Side-chain changes in a minibinder for a Deinococcus DUF4364 protein

The target was a DUF4364 domain-containing protein from Deinococcus, possibly a single domain of it.

Target sequence: MTIAQLPLLPLYILGALQQGPRTSLELYREVPFPVAFPQLRAILDHLQQAFLVRTIGTLRQTQYELCPQTIPCADGYTEEQFTLVLELLNLYRTELELSRVTRLERTCVHQILAAALQQHLVEMTCVGNLQIYTKHVTTRTGHTI

Starting binder sequence: SMLLRSAFEFLRDKYGDGKDILDELYYAVMDGRPKSEIKAIIRRLMNGNITPERTERFAEIVIKLGQN

This is the structural model for those sequences.
Amino acid sequence: MTIAQLPLLPLYILGALQQGPRTSLELYREVPFPVAFPQLRAILDHLQQAFLVRTIGTLRQTQYELCPQTIPCADGYTEEQFTLVLELLNLYRTELELSRVTRLERTCVHQILAAALQQHLVEMTCVGNLQIYTKHVTTRTGHTI
Amino acid sequence: SMLLRSAFEFLRDKYGDGKDILDELYYAVMDGRPKSEIKAIIRRLMNGNITPERTERFAEIVIKLGQN
């Protein structure tokens, strides 16, 4: 039995983060069952990819926190804003950098990135404490169905 | 309880073989079932590979997630 098959690790992480931001080491230290640190890191990465957690802090002290659970109902984003953000993702960029360059609010950029990830147009990866985004390389078959 | 729903959707995608037990746990928490019942579901999910103390702690975690 591999530790990666333990379904309670994501629940532990989310429960701990309800109390406030934590580093990966702080989360690891208090895990209530045996787990390897790389497996904890993998689950954190998957939770980030699912937009349940995000990183904050400096390169020396990366903390994880719960993503805001928002319903885009009031103002959302326009197709023009979506296109503008995606055009910038020919290179790896952070959410903050996208917000600054486009002059869009961070919540607007966050919603655009969430939608682009769901549509498989964008990839997210972590470098240290930074979540960076870039366009997903899409293989086209040239066939229509 | 949007957090609880999102967490369990993530778990269902990740741990598909346990879908029926994960669904049972989710609805038990949402229905406000007794903690003893929630603990029993957690023990079944873990195939008994969890101590009573840890089972208690996880039951409290999922109940608290459901309160949000």
């Amino acid at each position: 039995m591999t530790i990666a098959q333990l379904p309670l690790l994501p629940l532990y992480i989310l429960g701990a983060l309800q109390q406030g931001p934590r580093t990966s080491l702080e989360l690891y230290r208090e895990v209530p069952f045996p787990v390897a640190f790389p497996q904890l890191r993998a689950i954190l990465d998957h939770l980030q990819q699912a937009f349940l957690v995000r990183t904050i802090g400096t390169l020396r002290q990366t903390q994880y926190e719960l993503c805001p659970q928002t319903i885009p109902c009031a103002d959302g984003y326009t197709e023009e804003q979506f296109t503008l953000v995606l055009e910038l993702l020919n290179l790896y960029r952070t959410e903050l950098e996208l917000s600054r360059v486009t002059r869009l609010e961070r919540t607007c950029v966050h919603q655009i990135l969430a939608a682009a990830l769901q549509q498989h147009l964008v990839e997210m990866t972590c470098v240290g404490n930074l979540q960076i985004y870039t366009k997903h390389v899409t293989t086209r078959t040239g066939h229509t169905i | 309880s949007m957090l609880l729903r999102s967490a369990f959707e993530f778990l269902r995608d990740k741990y598909g073989d346990g879908k029926d037990i994960l669904d049972e746990l989710y609805y038990a928490v949402m229905d406000g079932r007794p903690k003893s019942e929630i603990k029993a579901i957690i023990r079944r999910l873990m195939n008994g590979n969890i101590t009573p103390e840890r089972t208690e702690r996880f039951a409290e975690i999922v109940i608290k997630l459901g309160q949000n």

All structures and changes in binding described here were computed, and none was measured.

The first variant, Lys14Pro in the binder's first helix, was predicted to bind far more weakly than the starting design, the initial reference. Lys14 had lain against the target's His46 and hydrogen-bonded to it, whereas the proline variant could not be placed reliably on the target. Proline lacks the backbone NH that a helix needs, so it probably disturbed the helix as well as giving up that contact.

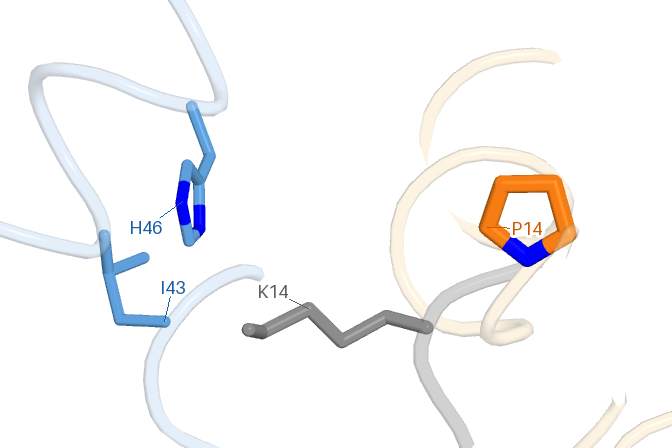
Lys14Pro laid onto the earlier pose near Ile43 and His46, with the old side chain gray, the new one orange and target residues blue. These views use one predicted model apiece and draw its polar contacts as dashes; the description keeps to bonds found in a majority of the models.

Lys14Tyr left predicted affinity about the same. Tyrosine kept both the contact and the hydrogen bond with the target's His46 and also reached Ile43. Either long side chain seemed able to serve here, and the reference stayed as it was.

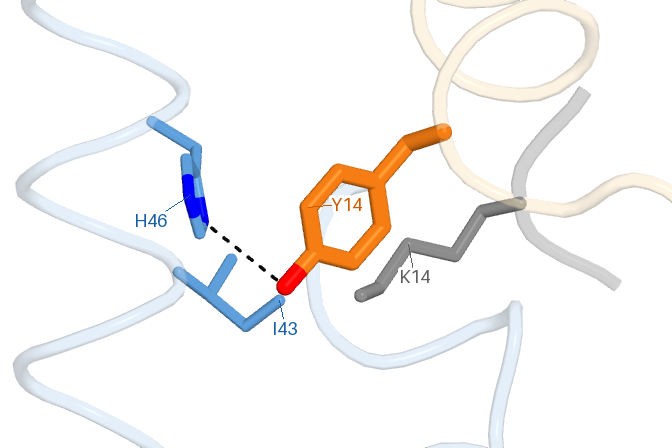
Lys14Tyr beside the target's Ile43 and His46.

Combining Lys14Tyr with Arg54Glu and Arg57Met, both in the fourth helix, increased predicted affinity, and this variant became the reference. Tyr14 rested against the target's Ile43 and His46, without the hydrogen bond. Arg54 had contacted the target's Pro32 and Phe33 and bonded to the Pro32 backbone, while Glu54 only grazed them. Met57, however, covered both of these loop residues, where Arg57 had reached only Pro32. The binder's Phe58 also traded Pro32 for the target's Leu11. Since tyrosine alone had made little difference, the fourth-helix changes probably mattered, though this variant could not separate them.

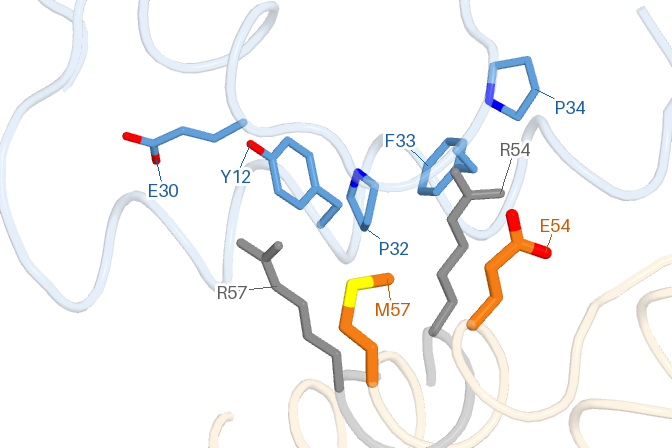
Arg54Glu and Arg57Met near the target's Tyr12, Pro32 and Phe33.

The reversion Met57Arg was disfavored by the calculation. Arginine kept just a glancing contact with the target's Pro32 and none with Phe33, and the binder's Phe58 lost Leu11. This isolated a contribution from Met57, which was retained. A nonpolar side chain presumably suited the proline and phenylalanine rings better than one with a charged tip.

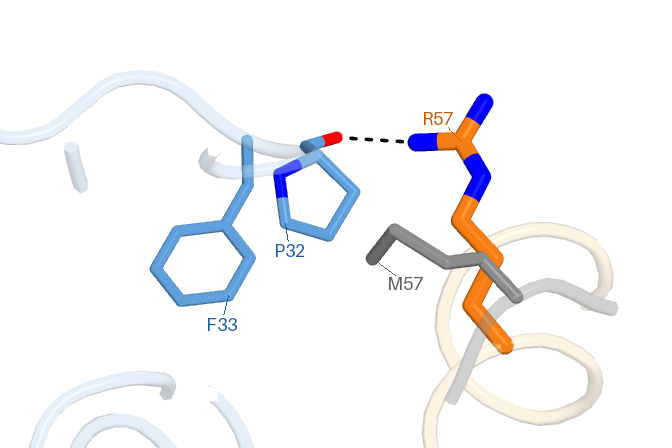
Met57Arg next to the target's Pro32 and Phe33.

With Ile61Leu, also in the fourth helix, the binder was predicted to bind more tightly, and the mutation was carried forward. Both side chains sat against the target's Leu11 and Tyr12, so the local contacts did not explain the gain. Elsewhere, the binder's Glu9 formed a salt bridge with Arg100, its Met46 reached Ile3 and its Glu54 hydrogen-bonded to Thr2, while its Leu11 lost the target's Pro10. Leucine generally suits helices better than isoleucine, and its different shape may have let the binder settle differently.

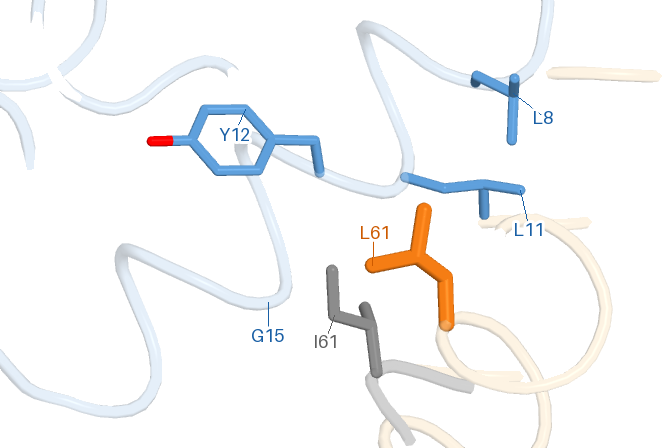
Ile61Leu among the target's Leu8, Leu11, Tyr12 and Gly15.

Asp17Phe, in the loop after the first helix, was predicted to stabilize the complex and joined the reference. The aspartate had made no lasting contact with the target, but phenylalanine lay against its Pro7. Aromatic rings often stack well on proline, a plausible source of the gain. The binder's Met2 also reached Pro72, Tyr14 reached Ala50 and Tyr15 hydrogen-bonded to His46, although the binder's Leu11 lost touch with the target's Leu11.

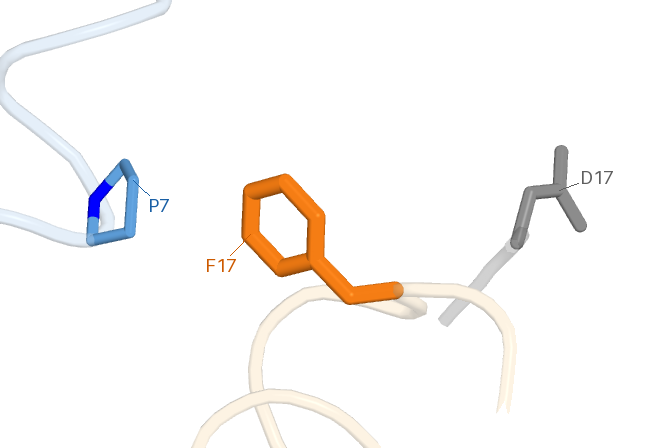
Asp17Phe by the target's Pro7, with the old binder laid onto the new pose.

Predicted affinity decreased with Tyr15Ala, in the first helix. The tyrosine had covered the target's Leu6 and Ile43 while hydrogen-bonding to His46, and alanine merely brushed Leu6. Other contacts rearranged, with the binder's Tyr14 exchanging Ala50 for Ile43, but this did not compensate. The ring, the hydroxyl or both probably made Tyr15 worth keeping.

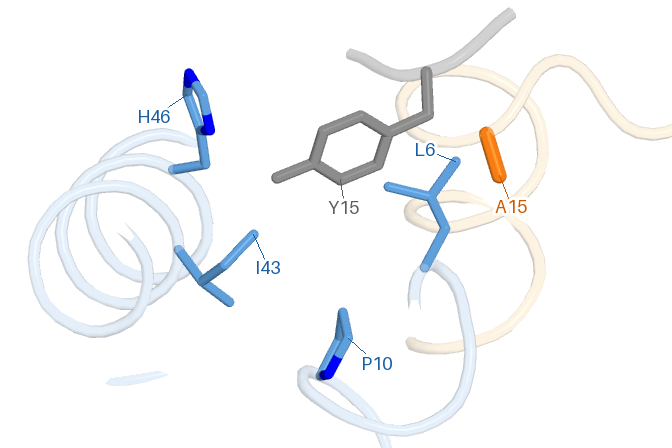
Tyr15Ala near the target's Leu6, Pro10, Ile43 and His46.

Ala7Arg, in the same helix, made the binder much less likely to bind, by the model. Ala7 had been in light contact with the target's Leu11 and Leu14, and with arginine no dependable arrangement of the complex emerged. A long, charged side chain probably had neither room nor a polar partner among those leucines. Even a residue with little contact can matter by being small.

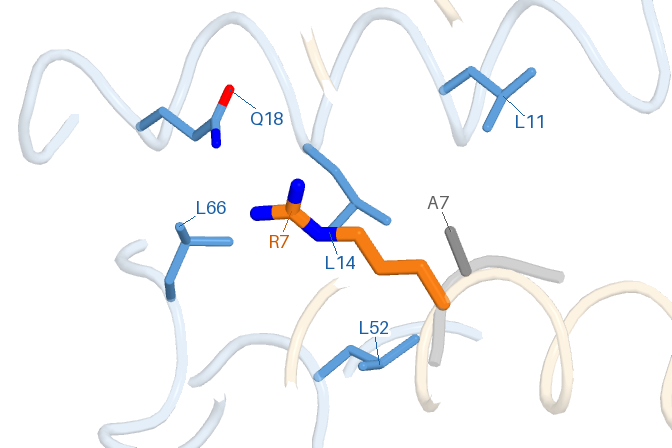
Ala7Arg laid onto the earlier pose, near the target's Leu11, Leu14, Gln18, Leu52 and Leu66.

Lys64Arg, in the fourth helix, was neither favored nor disfavored by the calculation and was not kept. Both residues only skimmed the target's Gly15, Gln18 and Gln19. The binder shifted and its Met2 lost Pro72, but exchanging one positive side chain for another brought no new interaction.

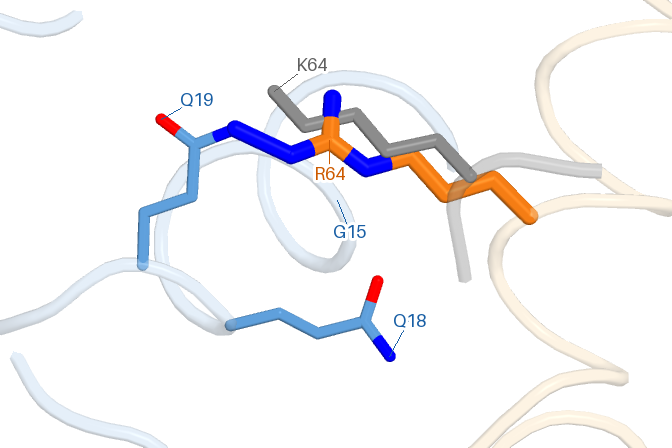
Lys64Arg facing the target's Gly15, Gln18 and Gln19.

Asn68Arg, at the binder's C-terminus, was predicted to bind about as tightly as the reference, so asparagine stayed. Each side chain made only marginal contact with the target's Gln18, suggesting that this position lay too far toward the rim for extra length or charge to help.

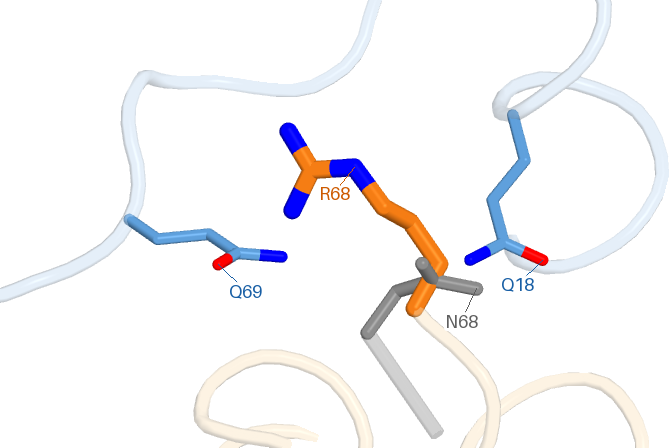
Asn68Arg near the target's Gln18 and Gln69.

For Met57Leu, predicted affinity was essentially unchanged. Leucine covered the target's Leu8, Pro32 and Phe33, just as methionine did in the reference. The binder's Glu9 gained a salt bridge with Arg106, and its Met2 lost Pro72. Met57 remained, but together with the arginine result this suggested that the site needed nonpolar bulk more than methionine itself.

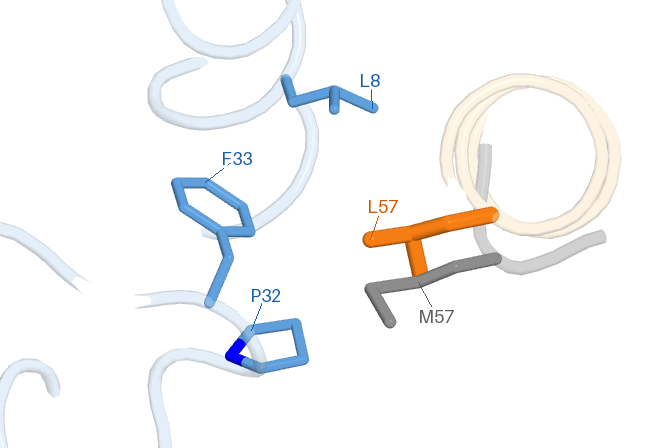
Met57Leu against the target's Leu8, Pro32 and Phe33.

The calculation strongly disfavored Phe10Val, in the first helix. Phe10 had nestled among the target's Pro10, His46, Leu47, Ala50 and Leu52. Valine kept only faint contact with Leu47, Ala50 and Leu52, and the binder's Val62 also lost the target's Leu11. The smaller side chain most likely left this largely hydrophobic pocket underfilled, pointing to Phe10 as an anchor.

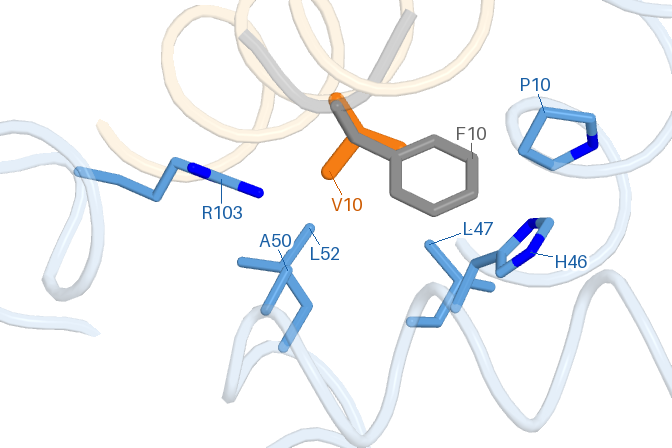
Phe10Val among the target's Pro10, His46, Leu47, Ala50 and Leu52.

Leu65Thr, in the fourth helix, was predicted to destabilize the complex and was dropped. Leucine had leaned on the target's Leu11 and Leu14, while threonine hardly reached Leu11 and Gln18. Some nonpolar contacts appeared elsewhere, but the hydrogen bond from the binder's Tyr15 to His46 disappeared, as did the contact of its Met57 with Pro32. A shorter, more polar residue seemed a poor match for the target's leucines.

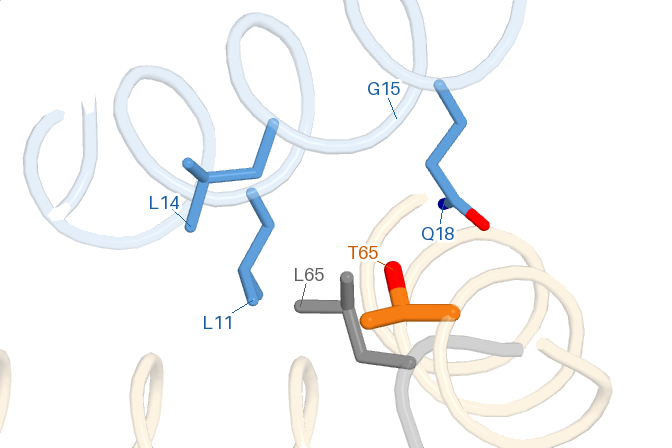
Leu65Thr near the target's Leu11, Leu14, Gly15 and Gln18.

Made together, Leu3Asn, Glu54Arg and Leu65Ile caused a large drop in predicted affinity, and the complex had no reliable modelled structure. In the reference, Leu3 of the first helix had contacted the target's Leu14, Gln18 and Leu66. Glu54 had bonded to Thr2 and touched Ala4 and Leu8, and Leu65 had met Leu11 and Leu14. Putting polar asparagine against leucines was a plausible cause, but no mutation could be singled out, and arginine at position 54 had been compatible with a modelled complex in the starting design.

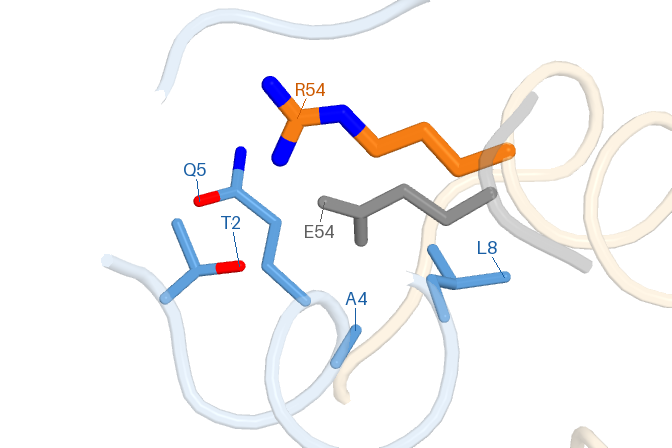
Glu54Arg laid onto the earlier pose, near the target's Thr2, Ala4, Gln5 and Leu8.

The combination of Asn49Met, Met57Trp and Phe58Met had no clear effect on predicted binding and was not adopted. In the loop before the fourth helix, Met49 contacted the target's Ile3, where asparagine had just brushed Ala4. Trp57 kept Leu8 and Phe33 but lost Pro32, and Met58 met Pro7, Leu8 and Leu11 as phenylalanine had. This stretch appeared to accept varied hydrophobic side chains, although gains and losses could have cancelled.

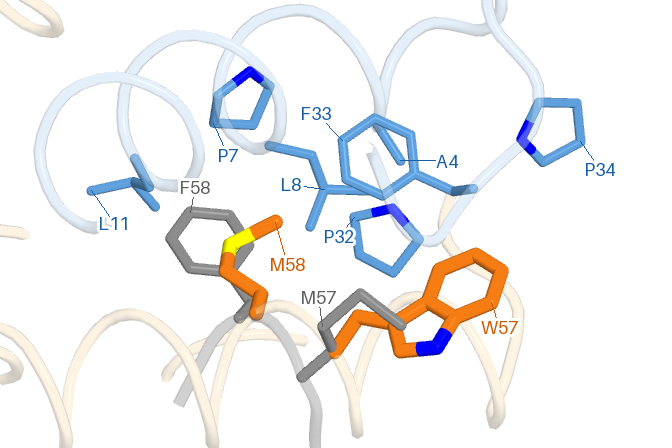
Met57Trp and Phe58Met near the target's Pro7, Leu8, Leu11, Pro32 and Phe33.

The Phe8His variant, altered in the first helix, was predicted to bind more weakly. Phe8 had only grazed the target's Leu11, and histidine made no persistent contact with the target. So small a loss hardly explained the outcome, and the phenylalanine may also have supported the binder's own fold.

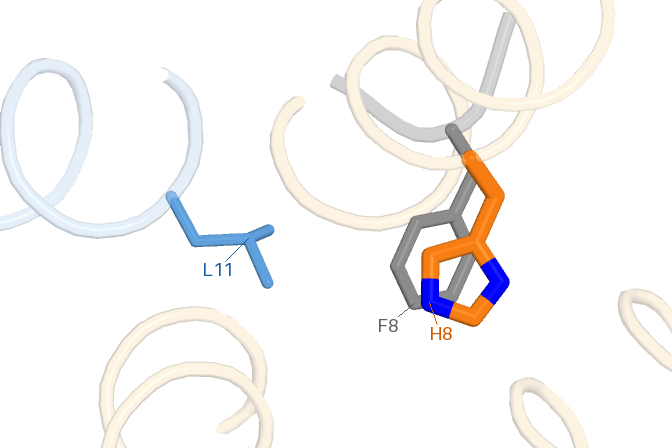
Phe8His near the target's Leu11.

The best design overall was the reference carrying Lys14Tyr, Asp17Phe, Arg54Glu, Arg57Met and Ile61Leu. It was predicted to bind much more tightly than the starting design, and its interface was modelled with confidence.

Final binder sequence: SMLLRSAFEFLRDYYGFGKDILDELYYAVMDGRPKSEIKAIIRRLMNGNITPEETEMFAELVIKLGQN

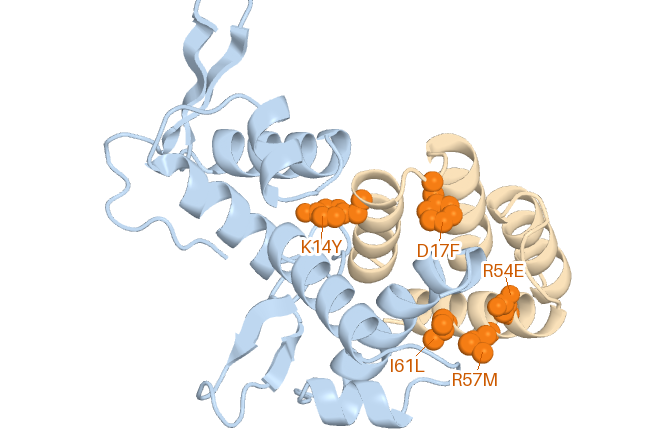
The whole final complex, with the target pale blue, the binder pale orange and side chains that differ from the start shown as orange spheres.

For this target, the predictions favored a mostly hydrophobic interface carried by the binder's first and fourth helices. They favored a large ring at binder position 10 for the pocket around the target's Leu47, Ala50 and Leu52, tyrosine at 15 for Leu6, Ile43 and His46, and phenylalanine at 17 for Pro7. Lysine and tyrosine both served at 14, beside His46. In the fourth helix, the calculation preferred methionine or leucine at 57 against the target's Leu8, Pro32 and Phe33, and leucines at 61 and 65 around its Leu11. Binder residues Leu3, Glu54 and Phe58 also lay in the interface, but their contributions were never isolated.

The predictions disfavored proline at binder position 14, arginine at 7 or 57, histidine at 8, and shorter side chains at 10, 15 or 65. Arginine at the rim, at 64 or 68, brought no predicted benefit.